User: The target is the transcriptional repressor NrdR: MRCPSCQFNGTRVVDSRPVDDNKEIRRRRECESCGFRFTTFEKIEETPLVVVKKEGSREEFSREKVLRGLIRACEKRPVALDILEQLVLSIEKDLRRIGNSEVRSEDVGELVMDRLAKIDEVAYVRFASVYRQFKDINVFIEEIKDIIQRQTEQKS

The starting design is a 91-residue minibinder: SNAETRRLSAEIEELANELFMRLFKLFRRRVEEGDDNEDISNQESQIVEETFAVMARYVAGGLSNAERRQLIAEGKELLRFLIAAEEMANQ

Co-folded model of the target and the binder:
């Protein structure tokens, strides 16, 4: 690694410590030429997850945005906040596991609705009423039939 | 007859479409207006739960035409309650 002081390409690590719940490694480095000491942080590169909206615009996936929608849908429902927080993390993890750097906003919304239907049916309909304003209601009804059928098959 | 069975099944699906369409619009409007009337919310929650129960009976299959007619009657009663709830939300 190049020294930021003298530009010599040679440094040694004199200390390493995990930080941020083992997500990063803090390293203290010393230039082999001039002795200048500096700190570097090593973390796993996380590729931005890009959400492509129906009109073609792009935005970065936001856990906070999804969580706010879930909280609004679950208003006055017996659903704990930590359940919703875990649900958002699970959805992000599943989207990243697909391996695409871009996902359609429709796919995100469908995944949220599928998970929420298993938690609270009223919250599911409230969430869908906001996110499905861009979809035909007949598609929504067919999805409800599919959800009910899957739940029936799992119980038997 | 098979023709009557198809007619009754189509009526159940159309009724379910109407119920969910109205619930969709009601919840959308409520979000936009910030309405927190608890009595209306409890009524809406019950209508949603009962509508899902109607659909679960339908999707499970094995219904006689008499049972299909009963399901239609139940759905129409839910629709009356939902229309009444919509009128309260508008006033």
């Amino acid at each position: 690694m190049r020294c930021p002081s003298c530009q010599f390409n040679g440094t040694r690590v004199v200390d390493s410590r995990p930080v941020d719940d083992n997500k990063e490694i803090r390293r203290r480095r010393e230039c082999e030429s001039c002795g200048f000491r500096f700190t570097t942080f090593e973390k796993i590169e996380e590729t931005p997850l890009v959400v492509v909206k129906k009109e073609g615009s792009r935005e970065e996936f936001s856990r906070e945005k999804v969580l706010r929608g879930l909280i609004r849908a679950c208003e006055k429902r017996p659903v704990a906040l930590d359940i919703l927080e875990q649900l958002v993390l699970s959805i992000e993890k599943d989207l990243r596991r697909i391996g695409n750097s871009e996902v359609r906003s429709e796919d995100v919304g469908e995944l949220v609705m599928d998970r929420l239907a298993k938690i609270d049916e009223v919250a599911y309909v409230r969430f869908a009423s906001v996110y499905r304003q861009f979809k035909d209601i007949n598609v929504f009804i067919e999805e409800i039939k599919d959800i009910i059928q899957r739940q029936t098959e799992q119980k038997s | 007859s098979n023709a009557e069975t198809r007619r009754l099944s189509a009526e159940i699906e159309e009724l379910a479409n109407e119920l969910f369409m109205r619930l969709f619009k009601l919840f959308r409007r409520r979000v936009e207006e910030g309405d927190d009337n608890e009595d209306i919310s409890n009524q809406e929650s019950q209508i949603v739960e009962e509508t899902f129960a109607v659909m679960a009976r339908y999707v499970a299959g094995g219904l006689s035409n008499a049972e299909r007619r009963q399901l239609i009657a139940e759905g129409k009663e839910l629709l009356r309650f939902l229309i009444a709830a919509e009128e309260m939300a508008n006033q």

How does it sit on the target?

Advisor: The structures and effects on binding here are all computed, with nothing measured in an experiment.

Two binder helices lie against a largely helical surface. On the first, Phe20, Met21, Phe24 and Phe27 cover a mostly nonpolar stretch that includes the target's Val125, Ile137, Phe140 and Ile144. On the second, Val48, Phe52 and Val59 meet the target's Val122, Tyr124 and Ile148, respectively. The binder's Glu13 forms a salt bridge with target Lys145, and its Glu49 with target Arg77.

User: What happens with asparagine in place of the binder's Phe20?

Advisor: Phe20 rests against the target's Phe140, Ile141 and Ile144. This candidate is far inferior to the start by the score. No reliable bound arrangement emerges, probably because a small polar amide covers that hydrophobic patch poorly.

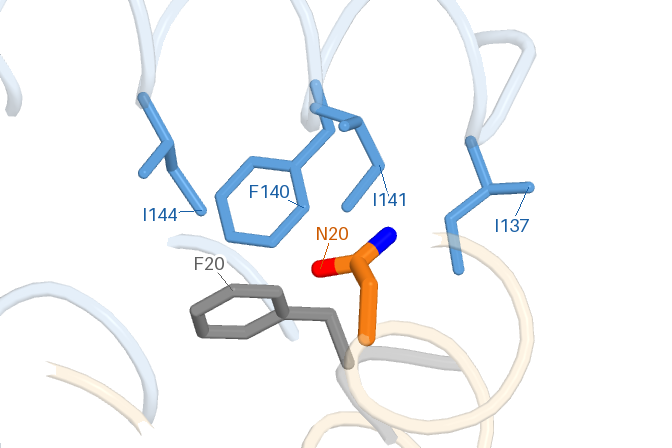
Asparagine (orange) in place of Phe20 (gray), laid onto the earlier pose, with target Ile137, Phe140, Ile141 and Ile144 in blue. Each close-up shows one of several predicted models, with close polar atoms joined by dashes; the text follows the consensus of the predictions, so the two can differ.

User: And glutamine in place of Phe52?

Advisor: That second-helix ring touches the target's Glu121, Tyor124, Val125, Ile144 and Ile148. By the score, the candidate is far inferior to the start, and its placement is uncertain. Glutamine likely lacks the broad nonpolar face needed to span those residues.

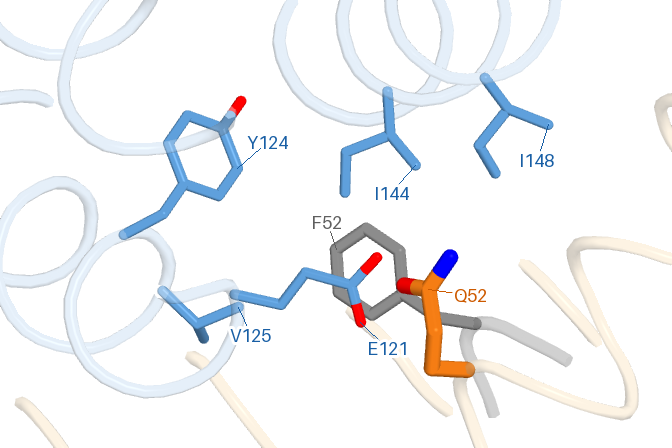
Glutamine in place of Phe52, laid onto the earlier pose among target Tyr124, Val125, Ile144 and Ile148.

User: What about isoleucine in place of Phe20?

Advisor: This again removes the ring beside target Phe140, Ile141 and Ile144. The result is far inferior to the start by the score, with no dependable pose. Isoleucine is hydrophobic too, so the ring's size or shape seems to matter.

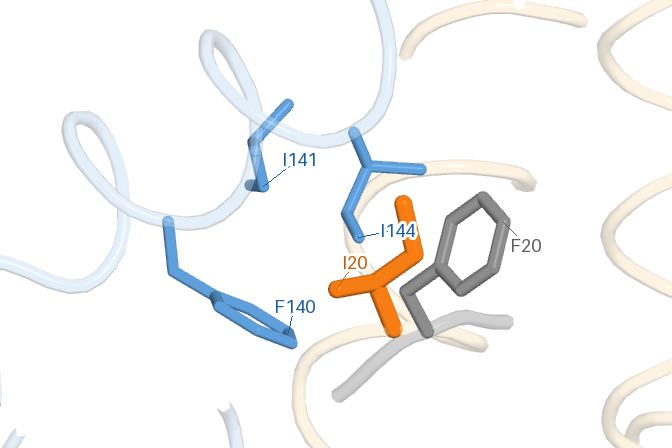
Isoleucine in place of Phe20, beside target Phe140, Ile141 and Ile144.

User: Suppose aspartate goes in place of Val31, and arginine in place of Ala56?

Advisor: Val31, on the first helix, leans on target Val130, while Ala56, on the second, just grazes target Ile148. The pair is superior to the start by the score and becomes the best design so far.

Asp31 still touches Val130 and adds a salt bridge and a backbone hydrogen bond with target Arg72. Arg56 lies along Ile148 and pairs with target Glu121. Matching charges while retaining packing plausibly helps, though the credit cannot be divided between the substitutions.

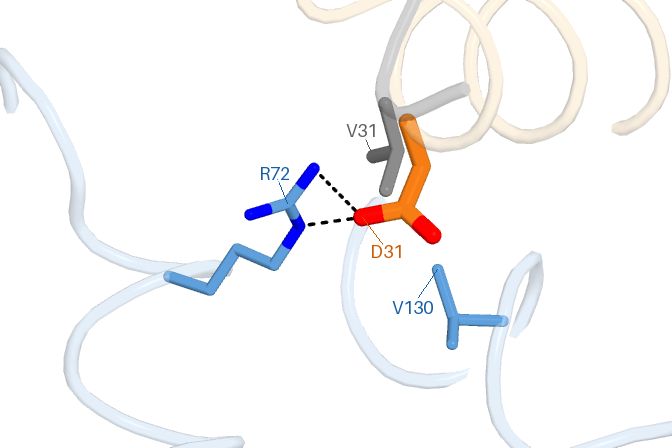
Aspartate in place of Val31, with target Arg72 and Val130.

User: Building on that, what does aspartate in place of Ser45 do?

Advisor: Ser45, on the second helix, sits against target Val122. The score leaves this candidate about level with the best design so far, so serine stays. Asp45 forms salt bridges with target Arg77 and Arg126. However, binder Arg30 now lies near the like-charged Arg126 and binder Asp31 loses its backbone hydrogen bond, which may offset the gain.

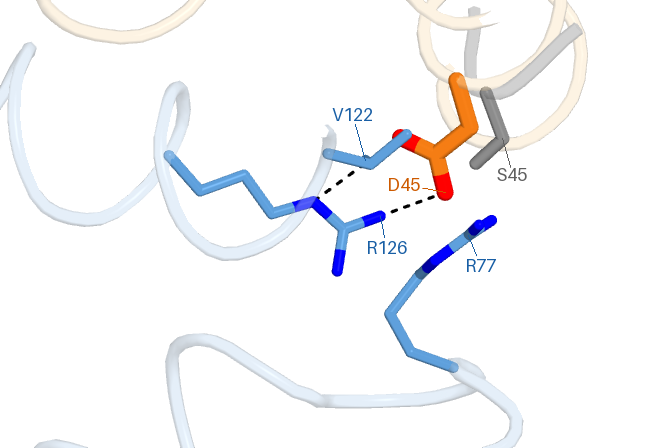
Aspartate in place of Ser45, with target Arg77, Val122 and Arg126.

User: How does arginine in place of Phe52 fare?

Advisor: Here the ring contacts target Glu121, Val125, Ile144 and Ile148. The candidate is far inferior by the score to the best design so far and cannot be placed reliably. Burying a charge among nonpolar side chains is probably costly, even with Glu121 nearby.

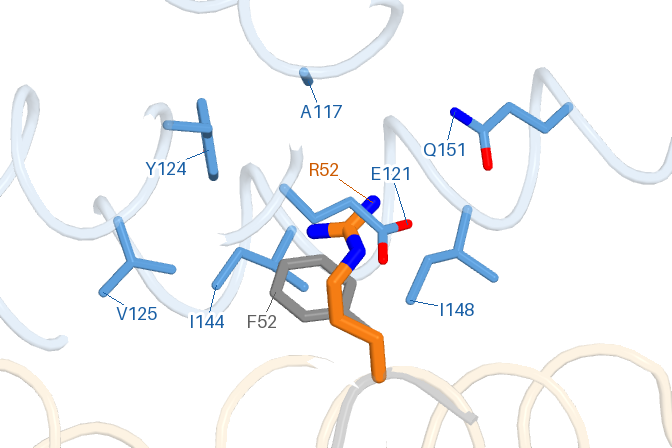
Arginine in place of Phe52, laid onto the earlier pose near target Glu121, Val125, Ile144 and Ile148.

User: And lysine in place of Arg28, with histidine in place of Phe52?

Advisor: Arg28, on the first helix, only brushes target Ser129, Arg132, Gln133 and Phe134, whereas Phe52 nestles against target Val125, Ile144 and their neighbours. By the score this combination is far inferior, and no trustworthy pose results. The smaller, more polar histidine is the likelier cause, given the other Phe52 substitutions, but Lys28 may contribute.

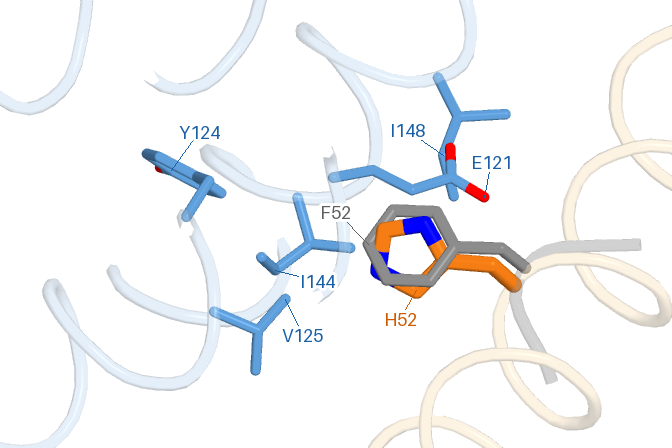
Histidine in place of Phe52, among target Tyr124, Val125, Ile144 and Ile148.

User: What about leucine in place of Phe24, plus phenylalanine in place of Arg56?

Advisor: Phe24 contacts target Ala128, Ser129, Arg132, Phe134, Ile137 and Phe140. Arg56 pairs with target Glu121 and touches Ile148. This candidate is far inferior by the score, its position on the target unresolved. Lost ring packing, a lost salt bridge or both could be responsible.

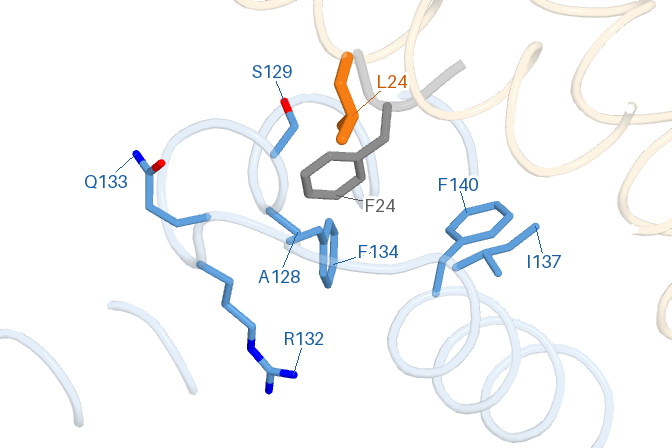
Leucine in place of Phe24, near target Ala128, Ser129, Phe134 and Phe140.

User: What comes of asparagine in place of Asp31 and phenylalanine in place of Glu38?

Advisor: Asp31 engages target Arg72 and Val130, while Glu38, in the binder's loop, hardly reaches target Lys76. The candidate roughly ties by the score with the best design so far, and neither substitution is kept.

Asn31 retains only Val130, and Phe38 settles on target Arg126 and Val130. Binder Asp39 gains a salt bridge to Lys76, but binder Glu13 loses its own to target Lys145. The gains and losses may cancel.

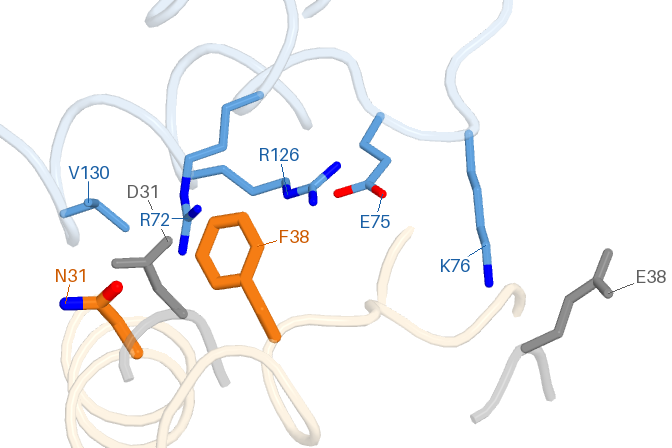
Asparagine in place of Asp31 and phenylalanine in place of Glu38, with target Arg72, Lys76, Arg126 and Val130.

User: And glycine in place of Phe24, with isoleucine in place of Asp36?

Advisor: Phe24 covers the patch around target Ala128 and Phe140, and the loop residue Asp36 skims target Lys76. By the score, the pair is inferior. Gly24 scarcely meets target Ser129, and Ile36 makes no lasting contact. Glycine probably leaves a gap and loosens the helix, although its effect is not isolated.

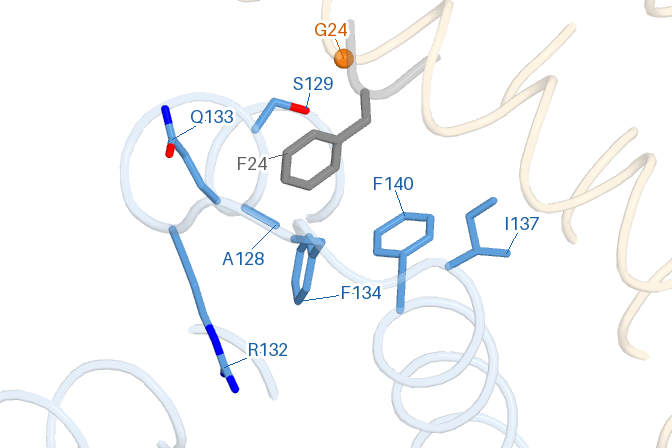
Glycine in place of Phe24, near target Ala128, Ser129, Ile137 and Phe140.

User: What does leucine in place of Phe24 do alone?

Advisor: The ring it replaces spans target Ala128, Ser129, Arg132, Phe134, Ile137 and Phe140. This candidate is superior by the score, so Leu24 joins Asp31 and Arg56 in the best design so far.

Leucine keeps Ala128, Ser129 and Phe140. Binder Asn17 gains a hydrogen bond to target Asn138 and binder Val59 reaches target Lys145, though Asp31 loses its backbone hydrogen bond. A smaller hydrophobic side chain may let the helices seat better. This also points to Phe56 as the problem in the earlier pairing.

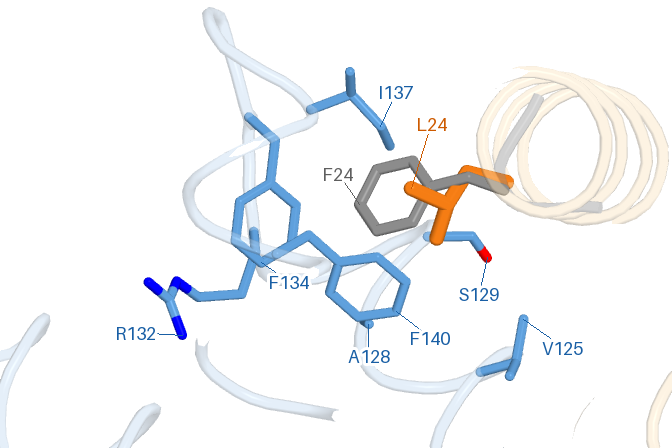
Leucine in place of Phe24, with target Val125, Ala128, Ser129 and Phe140.

User: How about isoleucine in place of Ser45 and valine in place of Phe52?

Advisor: Ser45 touches target Val122, and Phe52 meets target Glu121, Tyr124, Val125 and Ile144. Against the best design so far, the candidate is far inferior by the score and has no convincing pose. Valine is probably too short to fill the ring's space, but Ile45 could share the blame.

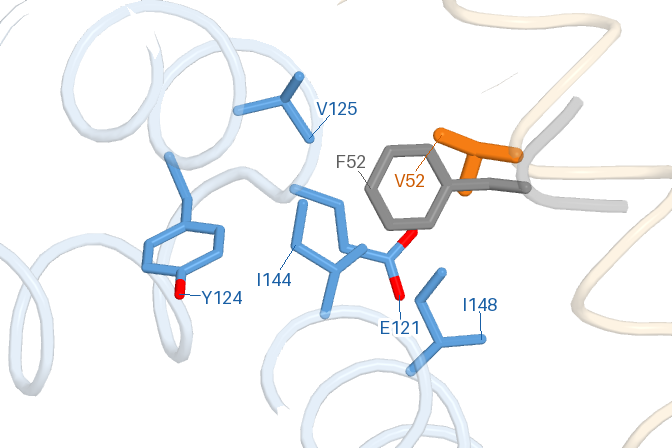
Valine in place of Phe52, among target Glu121, Tyr124, Val125 and Ile144.

User: And leucine in place of Phe27, with aspartate in place of Ser45?

Advisor: Phe27, on the first helix, lies over target Val125 and Arg126, and Ser45 adjoins target Val122. The combination is inferior by the score. Leu27 keeps the same partners and Asp45 bridges to target Arg77 and Arg126, but binder Phe52 loses target Tyr124. Poorer packing may outweigh the added charge pairs, with neither substitution singled out.

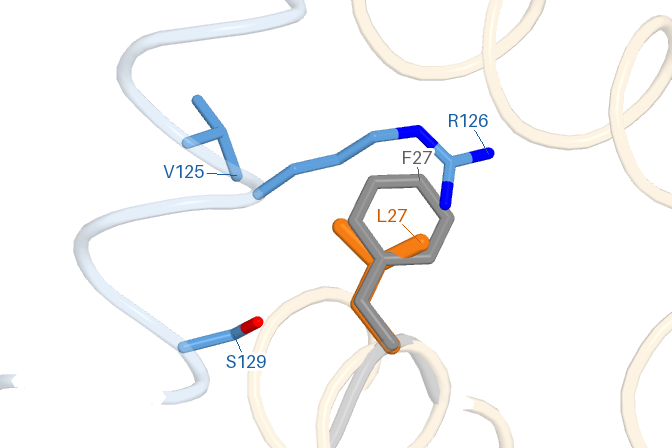
Leucine in place of Phe27, with target Val125, Arg126 and Ser129.

User: What if aspartate in place of Ser45 comes with valine in place of Thr51?

Advisor: Ser45 rests on target Val122, while Thr51, on the same helix, has no persistent target partner. By the score, this candidate is inferior. Asp45 again pairs with target Arg77 and Arg126, and Val51 stays out of steady contact. The contacts do not explain the drop.

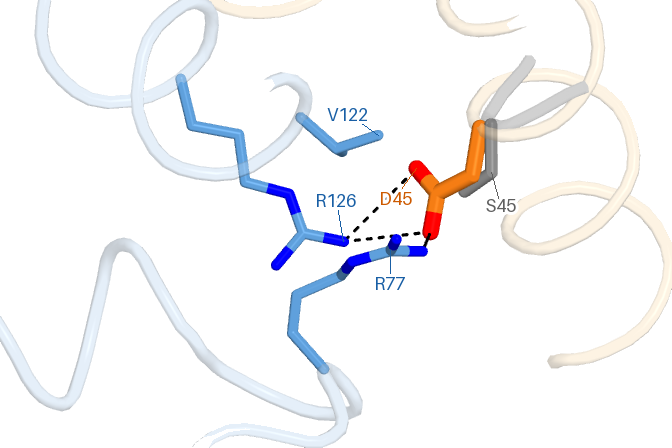
Aspartate in place of Ser45, beside target Arg77, Val122 and Arg126.

User: What about lysine in place of Asn17?

Advisor: Asn17, on the first helix, touches target Ile137 and hydrogen-bonds to target Asn138. The lysine candidate is superior by the score and becomes the best design so far. Lys17 keeps both contacts and also reaches target Ile141. Its long, flexible chain likely adds nonpolar packing, apparently enough to tolerate binder Glu13 now lying near the like-charged target Glu142.

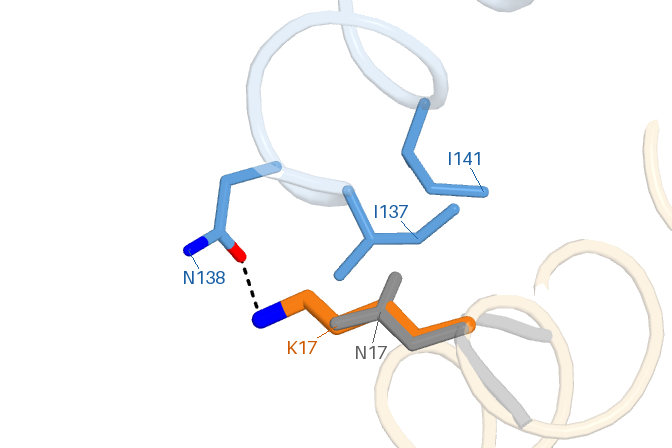
Lysine in place of Asn17, with target Ile137, Asn138 and Ile141.

User: And methionine in place of Arg56?

Advisor: Arg56 lies against target Ile148 and forms a salt bridge with target Glu121. The substitution leaves the design far inferior by the score, without a reliable pose. Methionine offers length but no charge, which suggests that the pairing with Glu121 matters.

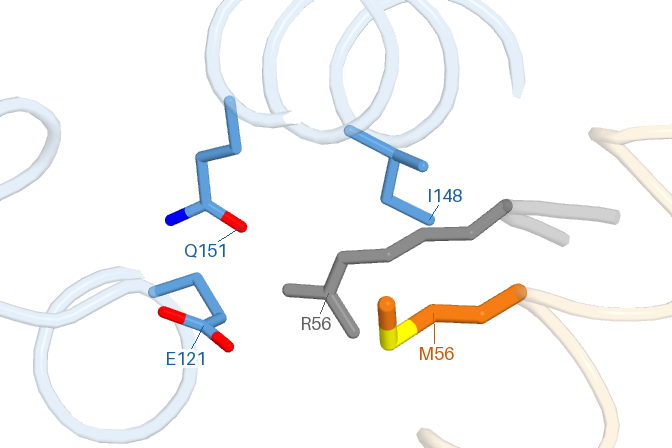
Methionine in place of Arg56, near target Glu121, Ile148 and Gln151.

User: With Lys17 and Leu24 present, how does aspartate in place of Ser45 fare?

Advisor: Ser45 now hydrogen-bonds to target Arg77. The candidate is about equal by the score to the best design so far, and serine remains. Asp45 touches target Val122 and forms salt bridges with target Arg77 and Arg126. These may only repay the cost of stripping water from the charges.

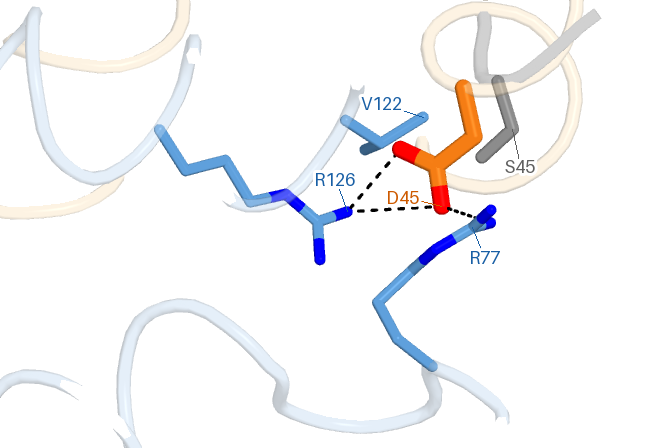
Aspartate in place of Ser45, near target Arg77, Val122 and Arg126.

User: And tryptophan in place of Lys17?

Advisor: Lys17 lies across target Ile137 and Ile141 and hydrogen-bonds to target Asn138. By the score, the tryptophan candidate is far inferior. Trp17 retains only Ile137, and although binder Leu24 gains target Phe134, binder Phe52 loses target Val125. The rigid, bulky ring probably fits poorly and shifts the interface.

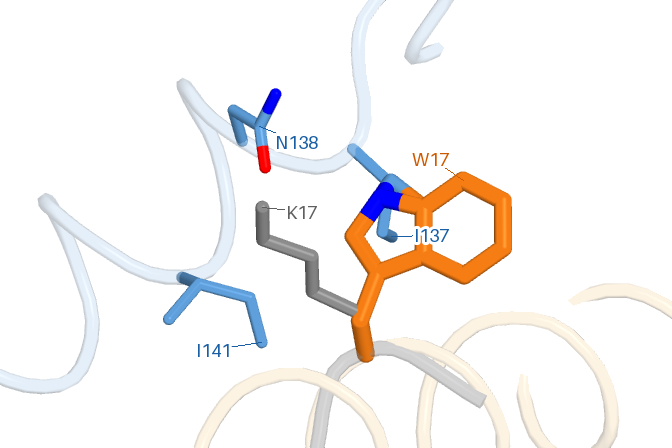
Tryptophan in place of Lys17, with target Ile137, Asn138 and Ile141.

User: Which design is best overall?

Advisor: It is the one carrying Lys17, Leu24, Asp31 and Arg56: SNAETRRLSAEIEELAKELFMRLLKLFRRRDEEGDDNEDISNQESQIVEETFAVMRRYVAGGLSNAERRQLIAEGKELLRFLIAAEEMANQ

It is far superior to the start by the score, and its interface is predicted with confidence.

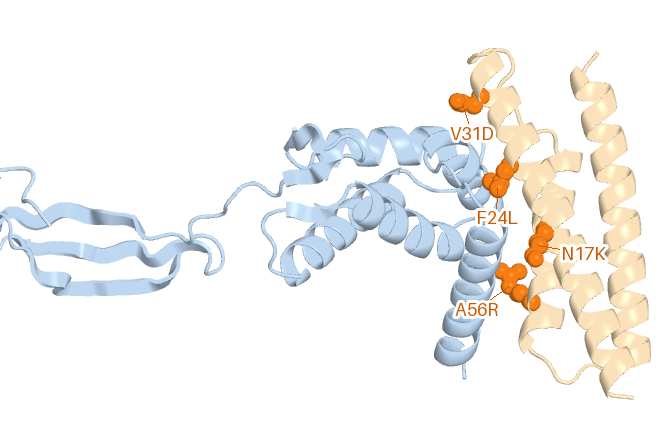
The whole final complex, with the target pale blue, the binder pale orange and side chains that differ from the start as orange spheres.

User: What does this target want from a binder?

Advisor: The predictions favor phenylalanine at binder positions 20 and 52, covering the target's hydrophobic surface around Val125, Phe140 and Ile144. Position 24 does better with leucine than with phenylalanine. Phenylalanine also seems worth keeping at 27, though that evidence comes from a paired substitution.

Around this core, they favor side chains that combine packing with a polar partner: lysine at 17 for target Asn138, arginine at 56 for target Glu121 and, less certainly, aspartate at 31 for target Arg72. Serine suffices at 45, where extra salt bridges bring no predicted gain in binding.

They argue against smaller or polar replacements at 20 and 52, tryptophan at 17, an uncharged side chain in place of Arg56 and, probably, glycine at 24.